Substitutions in a minibinder against an ArsR family regulator

The target was an ArsR family transcriptional regulator from Alphaproteobacteria.

Target sequence: MSASSELESGQLPRQLAEDIVYDDNSSAADALPNSAEVAKPINVEEATLFLRALSNENRLALLTLLQAGEQPVTALADQLNLRQPAVSQQLGRLREANLVEYRREGKTVFYRLASNRVREFLPLIKDHFTRQD

Starting binder sequence: SEEEEEENEEKNAKIGKRLVKLLMKLLGVEMDEFGKEFLRRVDKSKSVDEILELFEEFLEEEGFEDDKFDIHMRALRQ

Structures and binding outcomes were all computed, and nothing was measured.

Round 1 changed the binder's isoleucine 15 to threonine and phenylalanine 64 to leucine, and the variant was predicted to bind worse than the starting design, which remained the template. In helix 1, Ile15 had packed against target Ser55, Glu57 and Phe129, and the smaller, more polar threonine no longer reached Glu57. Loop residue 64 lost a faint contact with target Asn43, so either substitution could have contributed.

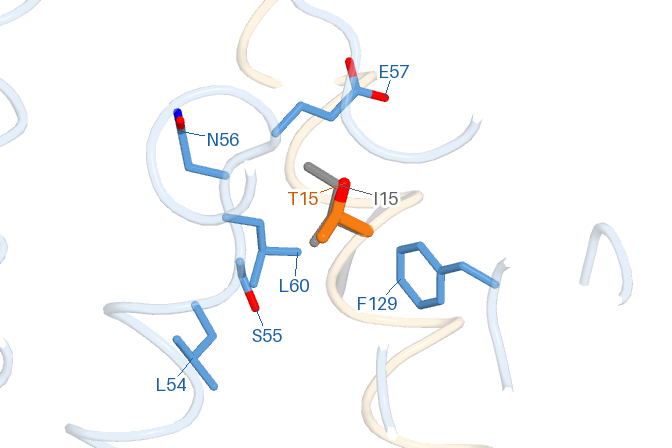
Isoleucine 15 to threonine near target Ser55, Glu57 and Phe129, with the old side chain gray, the new one orange and target residues blue. Throughout, dashed lines are the polar contacts of just the one model drawn; the text counts only contacts that most of the models share.

Round 2 combined isoleucine 15 to arginine, leucine 22 to isoleucine and phenylalanine 64 to leucine, for a large predicted loss. The complex could not be modelled reliably. A charge at position 15 or altered packing at 22, where leucine had met target Phe121, Ile125 and His128, may have disrupted helix 1's largely nonpolar contacts.

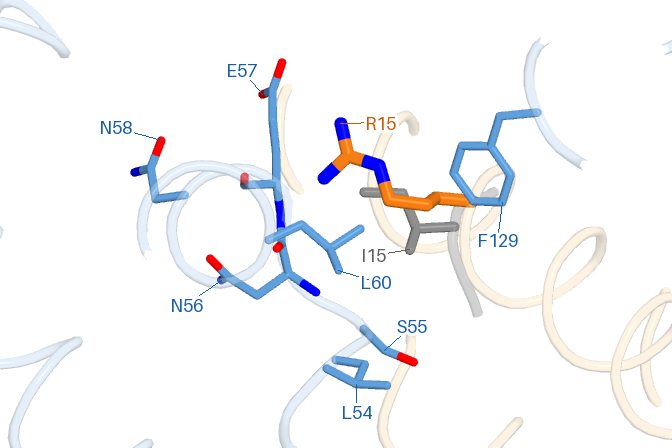
Isoleucine 15 to arginine, overlaid on the earlier pose near target Ser55, Glu57 and Phe129.

In round 3, leucine 19 to alanine with arginine 77 to phenylalanine was computed to be unfavorable. Leu19 in helix 1 had packed among target Leu51, Leu54, Ile125 and Phe129, whereas alanine only grazed that patch and probably left it underfilled. In the tail, Phe77 traded arginine's contacts with target Glu120 for packing on Phe50.

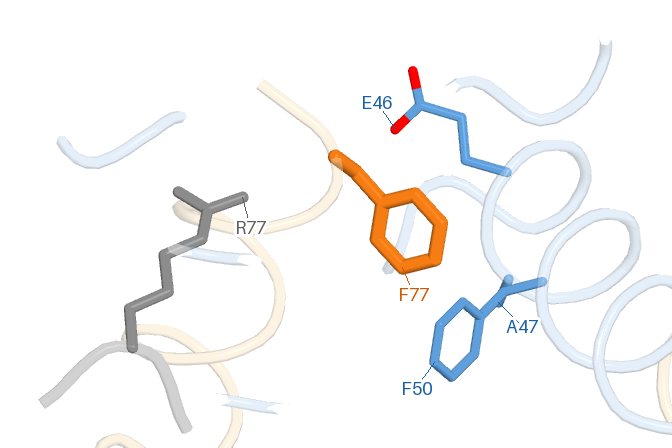
Arginine 77 to phenylalanine beside target Phe50.

Round 4 changed aspartate 49 to glutamate and leucine 59 to tyrosine, both in helix 3, and left predicted binding about level. Glutamate preserved the salt bridge to target Arg52, and tyrosine kept the packing on target Val44 while adding Asn43. The template stayed.

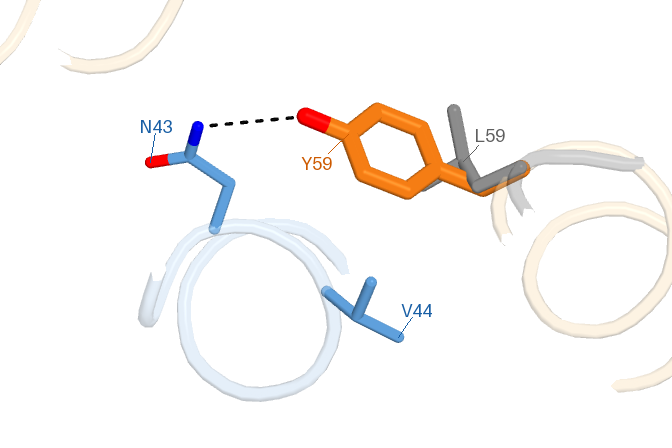
Leucine 59 to tyrosine beside target Asn43 and Val44.

Round 5 introduced glycine 16 to leucine, aspartate 67 to glutamate and methionine 73 to isoleucine. The variant was predicted to bind better and became the template. Leu16 packed on target Leu51, which glycine had only brushed, and leucine also generally suits a helix better. In the tail, Glu67 came near target Asn43, and residue 73 moved from target Arg117 to Glu120 and Leu124. Added nonpolar packing plausibly helped, though no substitution was tested alone.

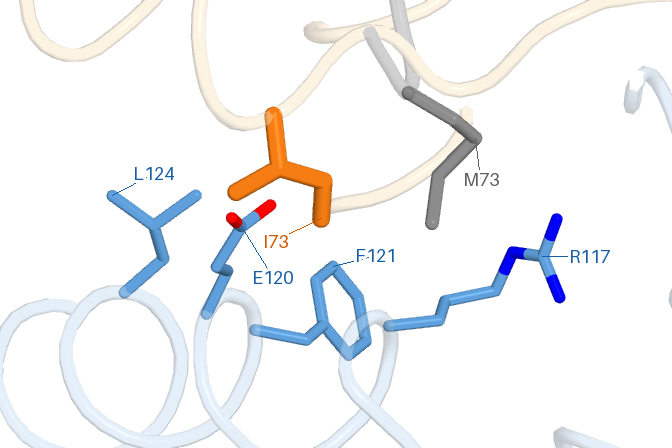
Methionine 73 to isoleucine near target Arg117, Glu120 and Leu124.

Round 6 paired asparagine 8 to glutamate with glycine in place of glutamate 65, giving a predicted gain, and both were carried forward. Early in helix 1, the longer Glu8 formed a hydrogen bond to target Asn56, where asparagine had made no lasting contact. Loop residue 65 only skimmed target Val44 before and after, so the new bond was the more visible explanation.

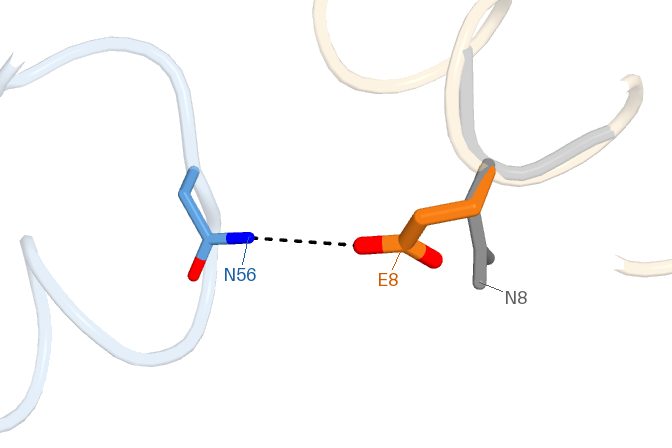
Asparagine 8 to glutamate beside target Asn56.

In round 7, arginine 74 to tryptophan and arginine 77 to alanine made little difference to predicted binding and were not kept. Neither new tail residue engaged the target. Arg74's salt bridge to target Glu120 and Glu8's hydrogen bond both disappeared, suggesting that neither was essential.

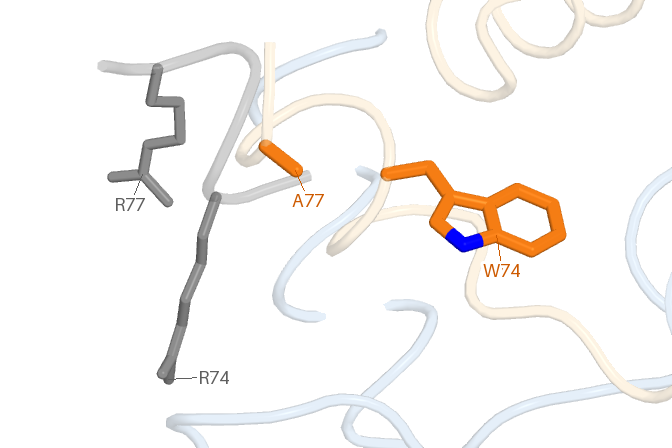
Arginine 74 to tryptophan and arginine 77 to alanine, with no target residue close enough to draw.

Round 8 changed leucine 23 to alanine, glutamate 56 to histidine and lysine 68 to phenylalanine, and the result was predicted to bind worse. Ala23 in helix 1 no longer reached target Leu51, while His56 in helix 3 still packed on target Val44. Residue 68 left target Pro41 and Ile42 for Ala47, and neighboring Phe69 lost its backbone hydrogen bond to target Ile42. Both the helix and the tail had apparently loosened.

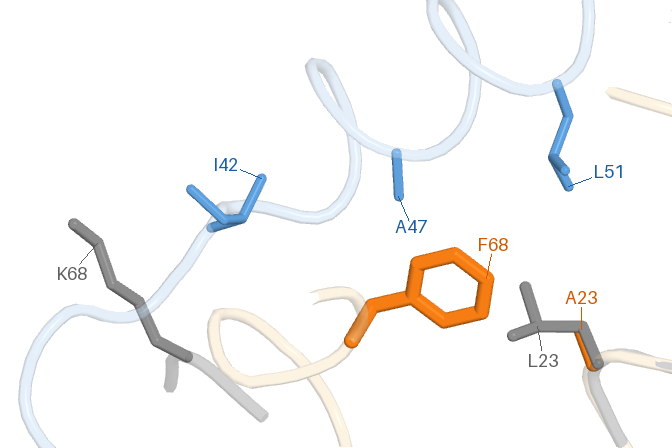
Lysine 68 to phenylalanine and leucine 23 to alanine near target Ile42, Ala47 and Leu51.

Round 9, valine 29 to isoleucine with phenylalanine 55 to leucine, was computed to be favorable and supplied the next template. Loop residue 29 lay off the interface in both forms. In helix 3, residue 55 exchanged target Leu51 for Thr48 as the binder shifted. The smaller side chain may have let the helices seat better, but the contacts did not establish this.

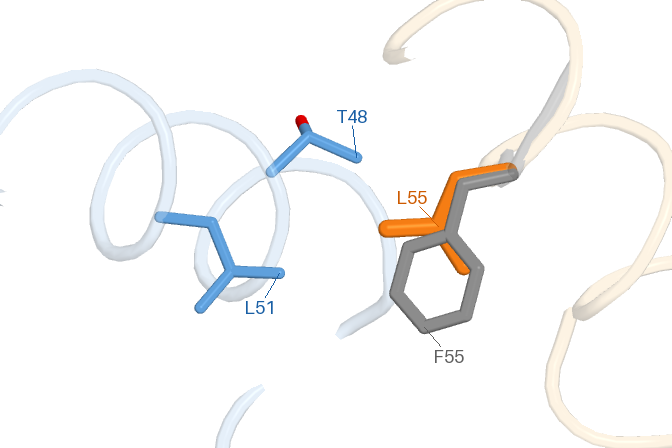
Phenylalanine 55 to leucine near target Thr48 and Leu51.

Round 10 changed asparagine 12 to serine, leucine 19 to isoleucine and glycine 63 to aspartate, and was predicted to bind far worse. Ser12 replaced packing on target Ser55 and Asn56 with a hydrogen bond to the Ser55 backbone. Ile19 gave up target Leu54 and Ser55 for Phe121, and the binder's Leu16 and Leu26 lost packing, suggesting that helix 1 sat differently. Asp63 made no contact but could have restricted its loop.

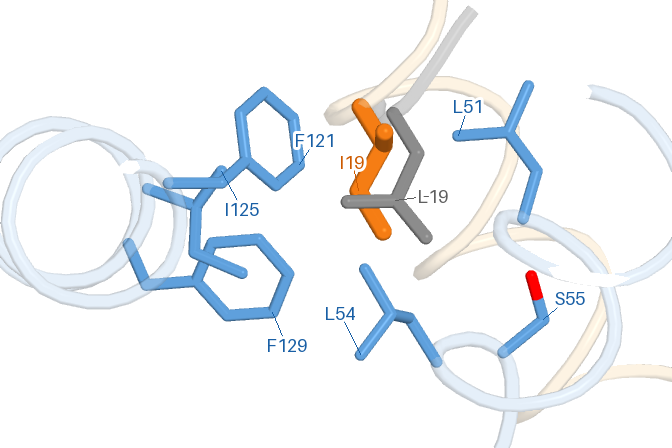
Leucine 19 to isoleucine among target Leu54, Phe121, Ile125 and Phe129.

In round 11, glutamate 62 to arginine and lysine 68 to glutamate were roughly neutral for predicted binding, and the template stood. Residue 62, in helix 3, stayed clear of the target. Glu68 lost target Asn43 but still packed on Pro41 and Ile42, so its reach may have mattered more than its charge.

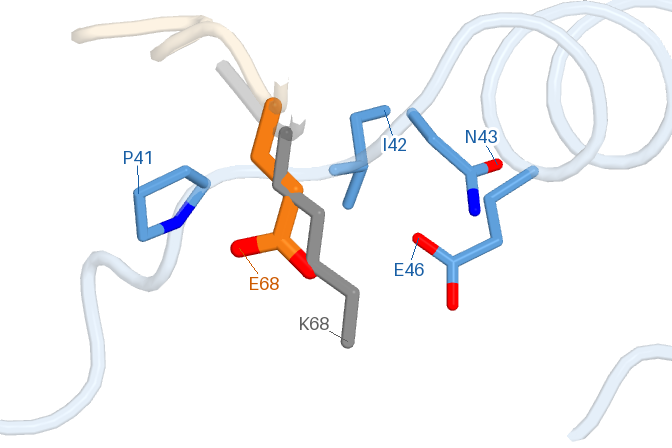
Lysine 68 to glutamate beside target Pro41, Ile42 and Asn43.

Round 12 combined lysine 44 to glutamate with histidine 72 to phenylalanine, producing a predicted loss. Residue 44 in helix 2 remained off the interface. Unlike histidine, Phe72 in the tail packed extensively, including on target Ile42, Phe50, Leu51 and Phe121. However, the binder shifted and its Leu26, Leu55 and Phe69 lost contacts, so the ring may have displaced more useful packing.

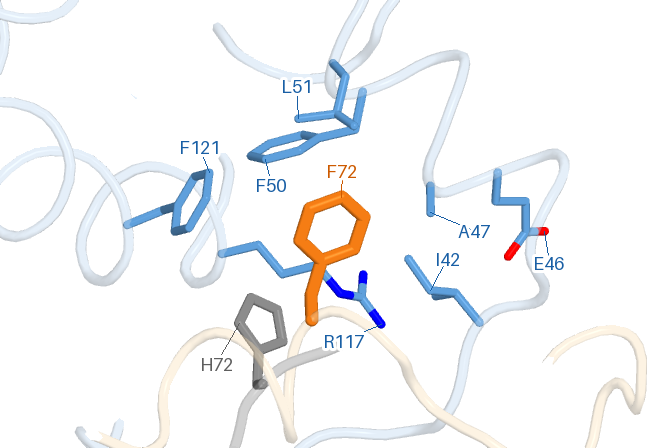
Histidine 72 to phenylalanine among target Ile42, Phe50, Leu51 and Phe121.

In round 13, arginine 18 to glutamine with phenylalanine 64 to isoleucine was computed to be unfavorable. Gln18 in helix 1 gained a hydrogen bond to target His128 but lacked arginine's bond to the Phe129 backbone. The binder's Ile15 and Leu19 also came off target Phe129, suggesting that arginine had helped hold the helix there. Residue 64 still only brushed target Val44.

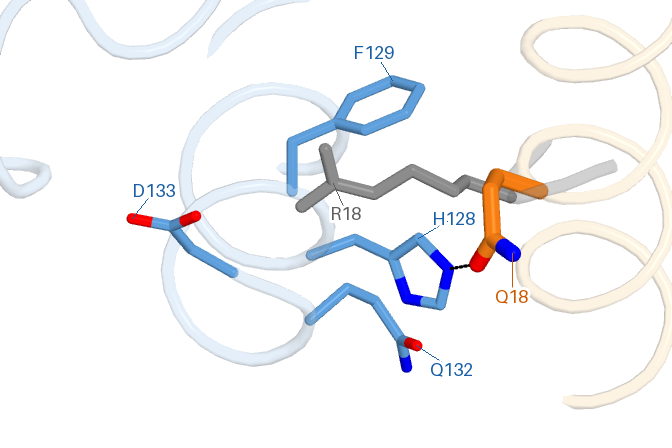
Arginine 18 to glutamine near target His128, Phe129 and Gln132.

Round 14 introduced lysine 25 to methionine, leucine 59 to glycine and glutamate 62 to aspartate. The predicted loss was large. Met25 in helix 1 packed more closely on target His128, and Asp62 made no contact. Gly59 lost target Val44 and may have weakened helix 3, while the binder's Lys68 left target Pro41 and Ile42.

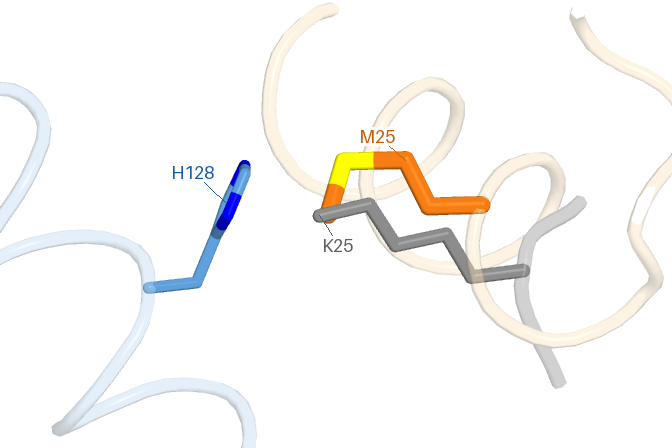
Lysine 25 to methionine beside target His128.

Round 15 changed phenylalanine 64 to asparagine and phenylalanine 69 to threonine, and the variant was predicted to bind worse. Phe69 had packed along target Ile42, Asn43 and Val44 and made a backbone hydrogen bond to Ile42. Neither polar replacement held any contact, suggesting that the tail needed nonpolar bulk to stay in place.

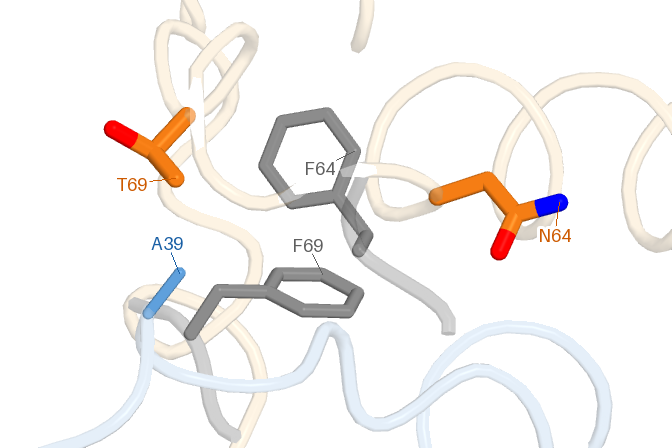
Phenylalanine 69 to threonine and phenylalanine 64 to asparagine, with target Ala39.

Round 16, glutamate 56 to lysine with arginine 77 to glutamine, left predicted binding essentially unchanged and was not adopted. Lys56 kept its packing on target Val44 and added a salt bridge to Glu45, while Gln77 shed only marginal contacts. Exposed salt bridges often contribute little because water competes for the charges.

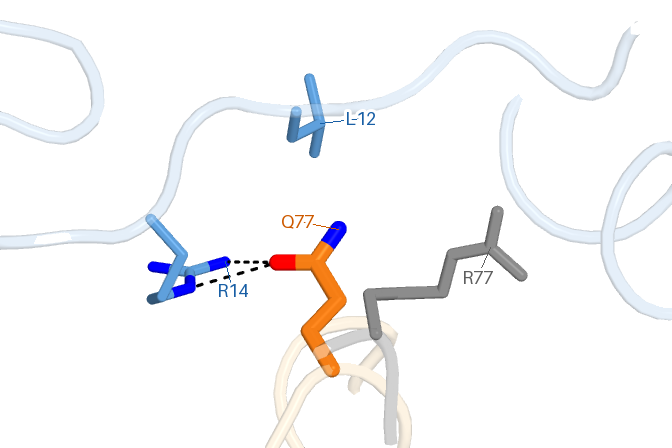
Arginine 77 to glutamine near target Leu12 and Arg14.

In round 17, leucine 16 to phenylalanine with glutamate 62 to valine was computed to be strongly unfavorable. Phe16 met target Leu51 and Ser55 as leucine had, Val62 made no contact, and the binder's Leu22 lost target Leu124. These small differences did not explain the loss, although crowding by the ring or valine's poor fit to a helix was possible.

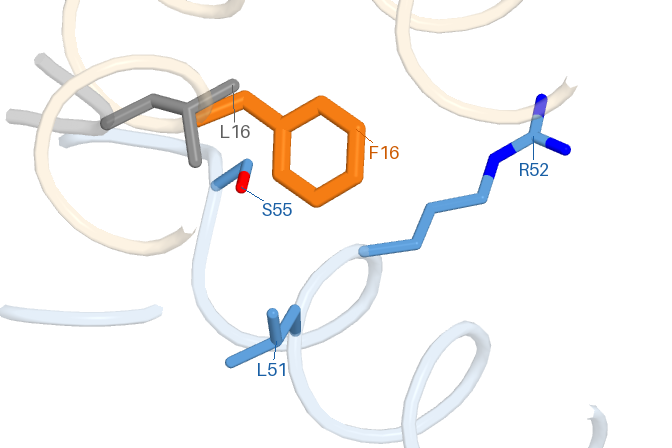
Leucine 16 to phenylalanine near target Leu51, Arg52 and Ser55.

Round 18 changed glycine 63 to alanine and phenylalanine 64 to glutamate, with a predicted loss. Neither new loop residue touched the target, and Phe64 had only grazed target Val44. The binder's Lys68 nevertheless came away from target Pro41 and Ile42, suggesting that this loop positioned the tail.

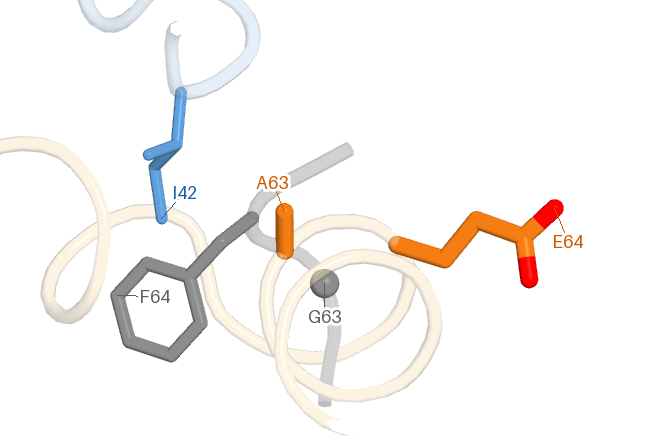
Phenylalanine 64 to glutamate and glycine 63 to alanine, with target Ile42.

Round 19 paired leucine 22 to phenylalanine with glutamine 78 to arginine, and was predicted to bind worse. Phe22 retained target Phe121, Leu124 and His128 but lost Ile125. The binder's Ile15, Arg18 and Leu26 also lost contacts, as though the ring had displaced helix 1. Terminal residue 78 lost only a faint contact with target Tyr22.

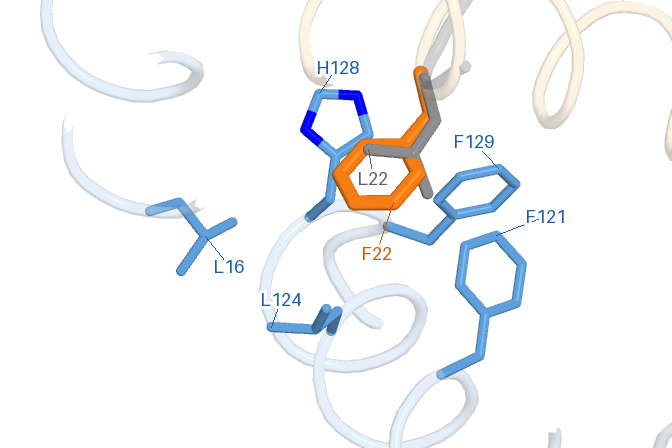
Leucine 22 to phenylalanine near target Phe121, Leu124 and His128.

The best design was the template from round 9, which carried the substitutions from rounds 5, 6 and 9. It had a confidently modelled interface and was predicted to bind far better than the starting design.

Final binder sequence: SEEEEEEEEEKNAKILKRLVKLLMKLLGIEMDEFGKEFLRRVDKSKSVDEILELLEEFLEEEGFGDEKFDIHIRALRQ

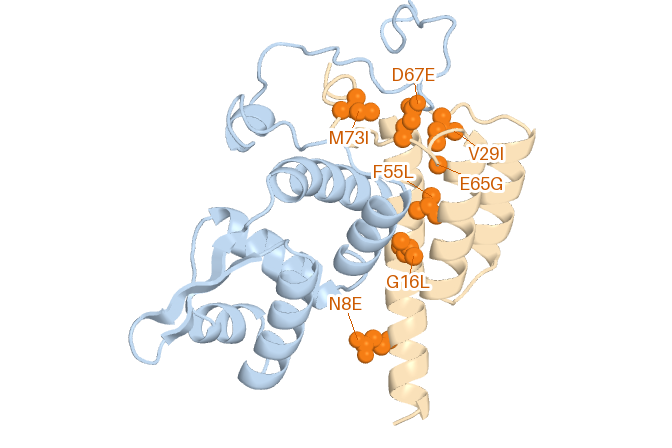
The final complex, with the target pale blue, the binder pale orange and side chains that differ from the start as orange spheres.

Overall, the predictions favored medium-sized aliphatic side chains along binder helix 1: Ile15 and leucines 16, 19, 22, 23 and 26, against target Leu51, Leu54, Phe121, Leu124, Ile125 and Phe129. Binder Glu8, Asn12 and Arg18 supplied polar edges at target Asn56, Ser55 and Phe129. In helix 3, the favored design had Asp49 opposite target Arg52, leucines 52 and 55 on Thr48, and a sizable residue 59 on Val44. In the tail, a long, flexible residue 68 and Phe69 held target residues 41 to 44.

Because substitutions came in groups, individual preferences remained inferences. The predictions argued against alanine at binder positions 19 or 23, isoleucine at 19 or 22, threonine or arginine at 15, phenylalanine at 16, 22 or 72, glycine at 59, and replacing Gly63, Phe64 or Phe69. Charge changes at 56, 62, 68, 74 and 77 could be tolerated but brought no predicted gain.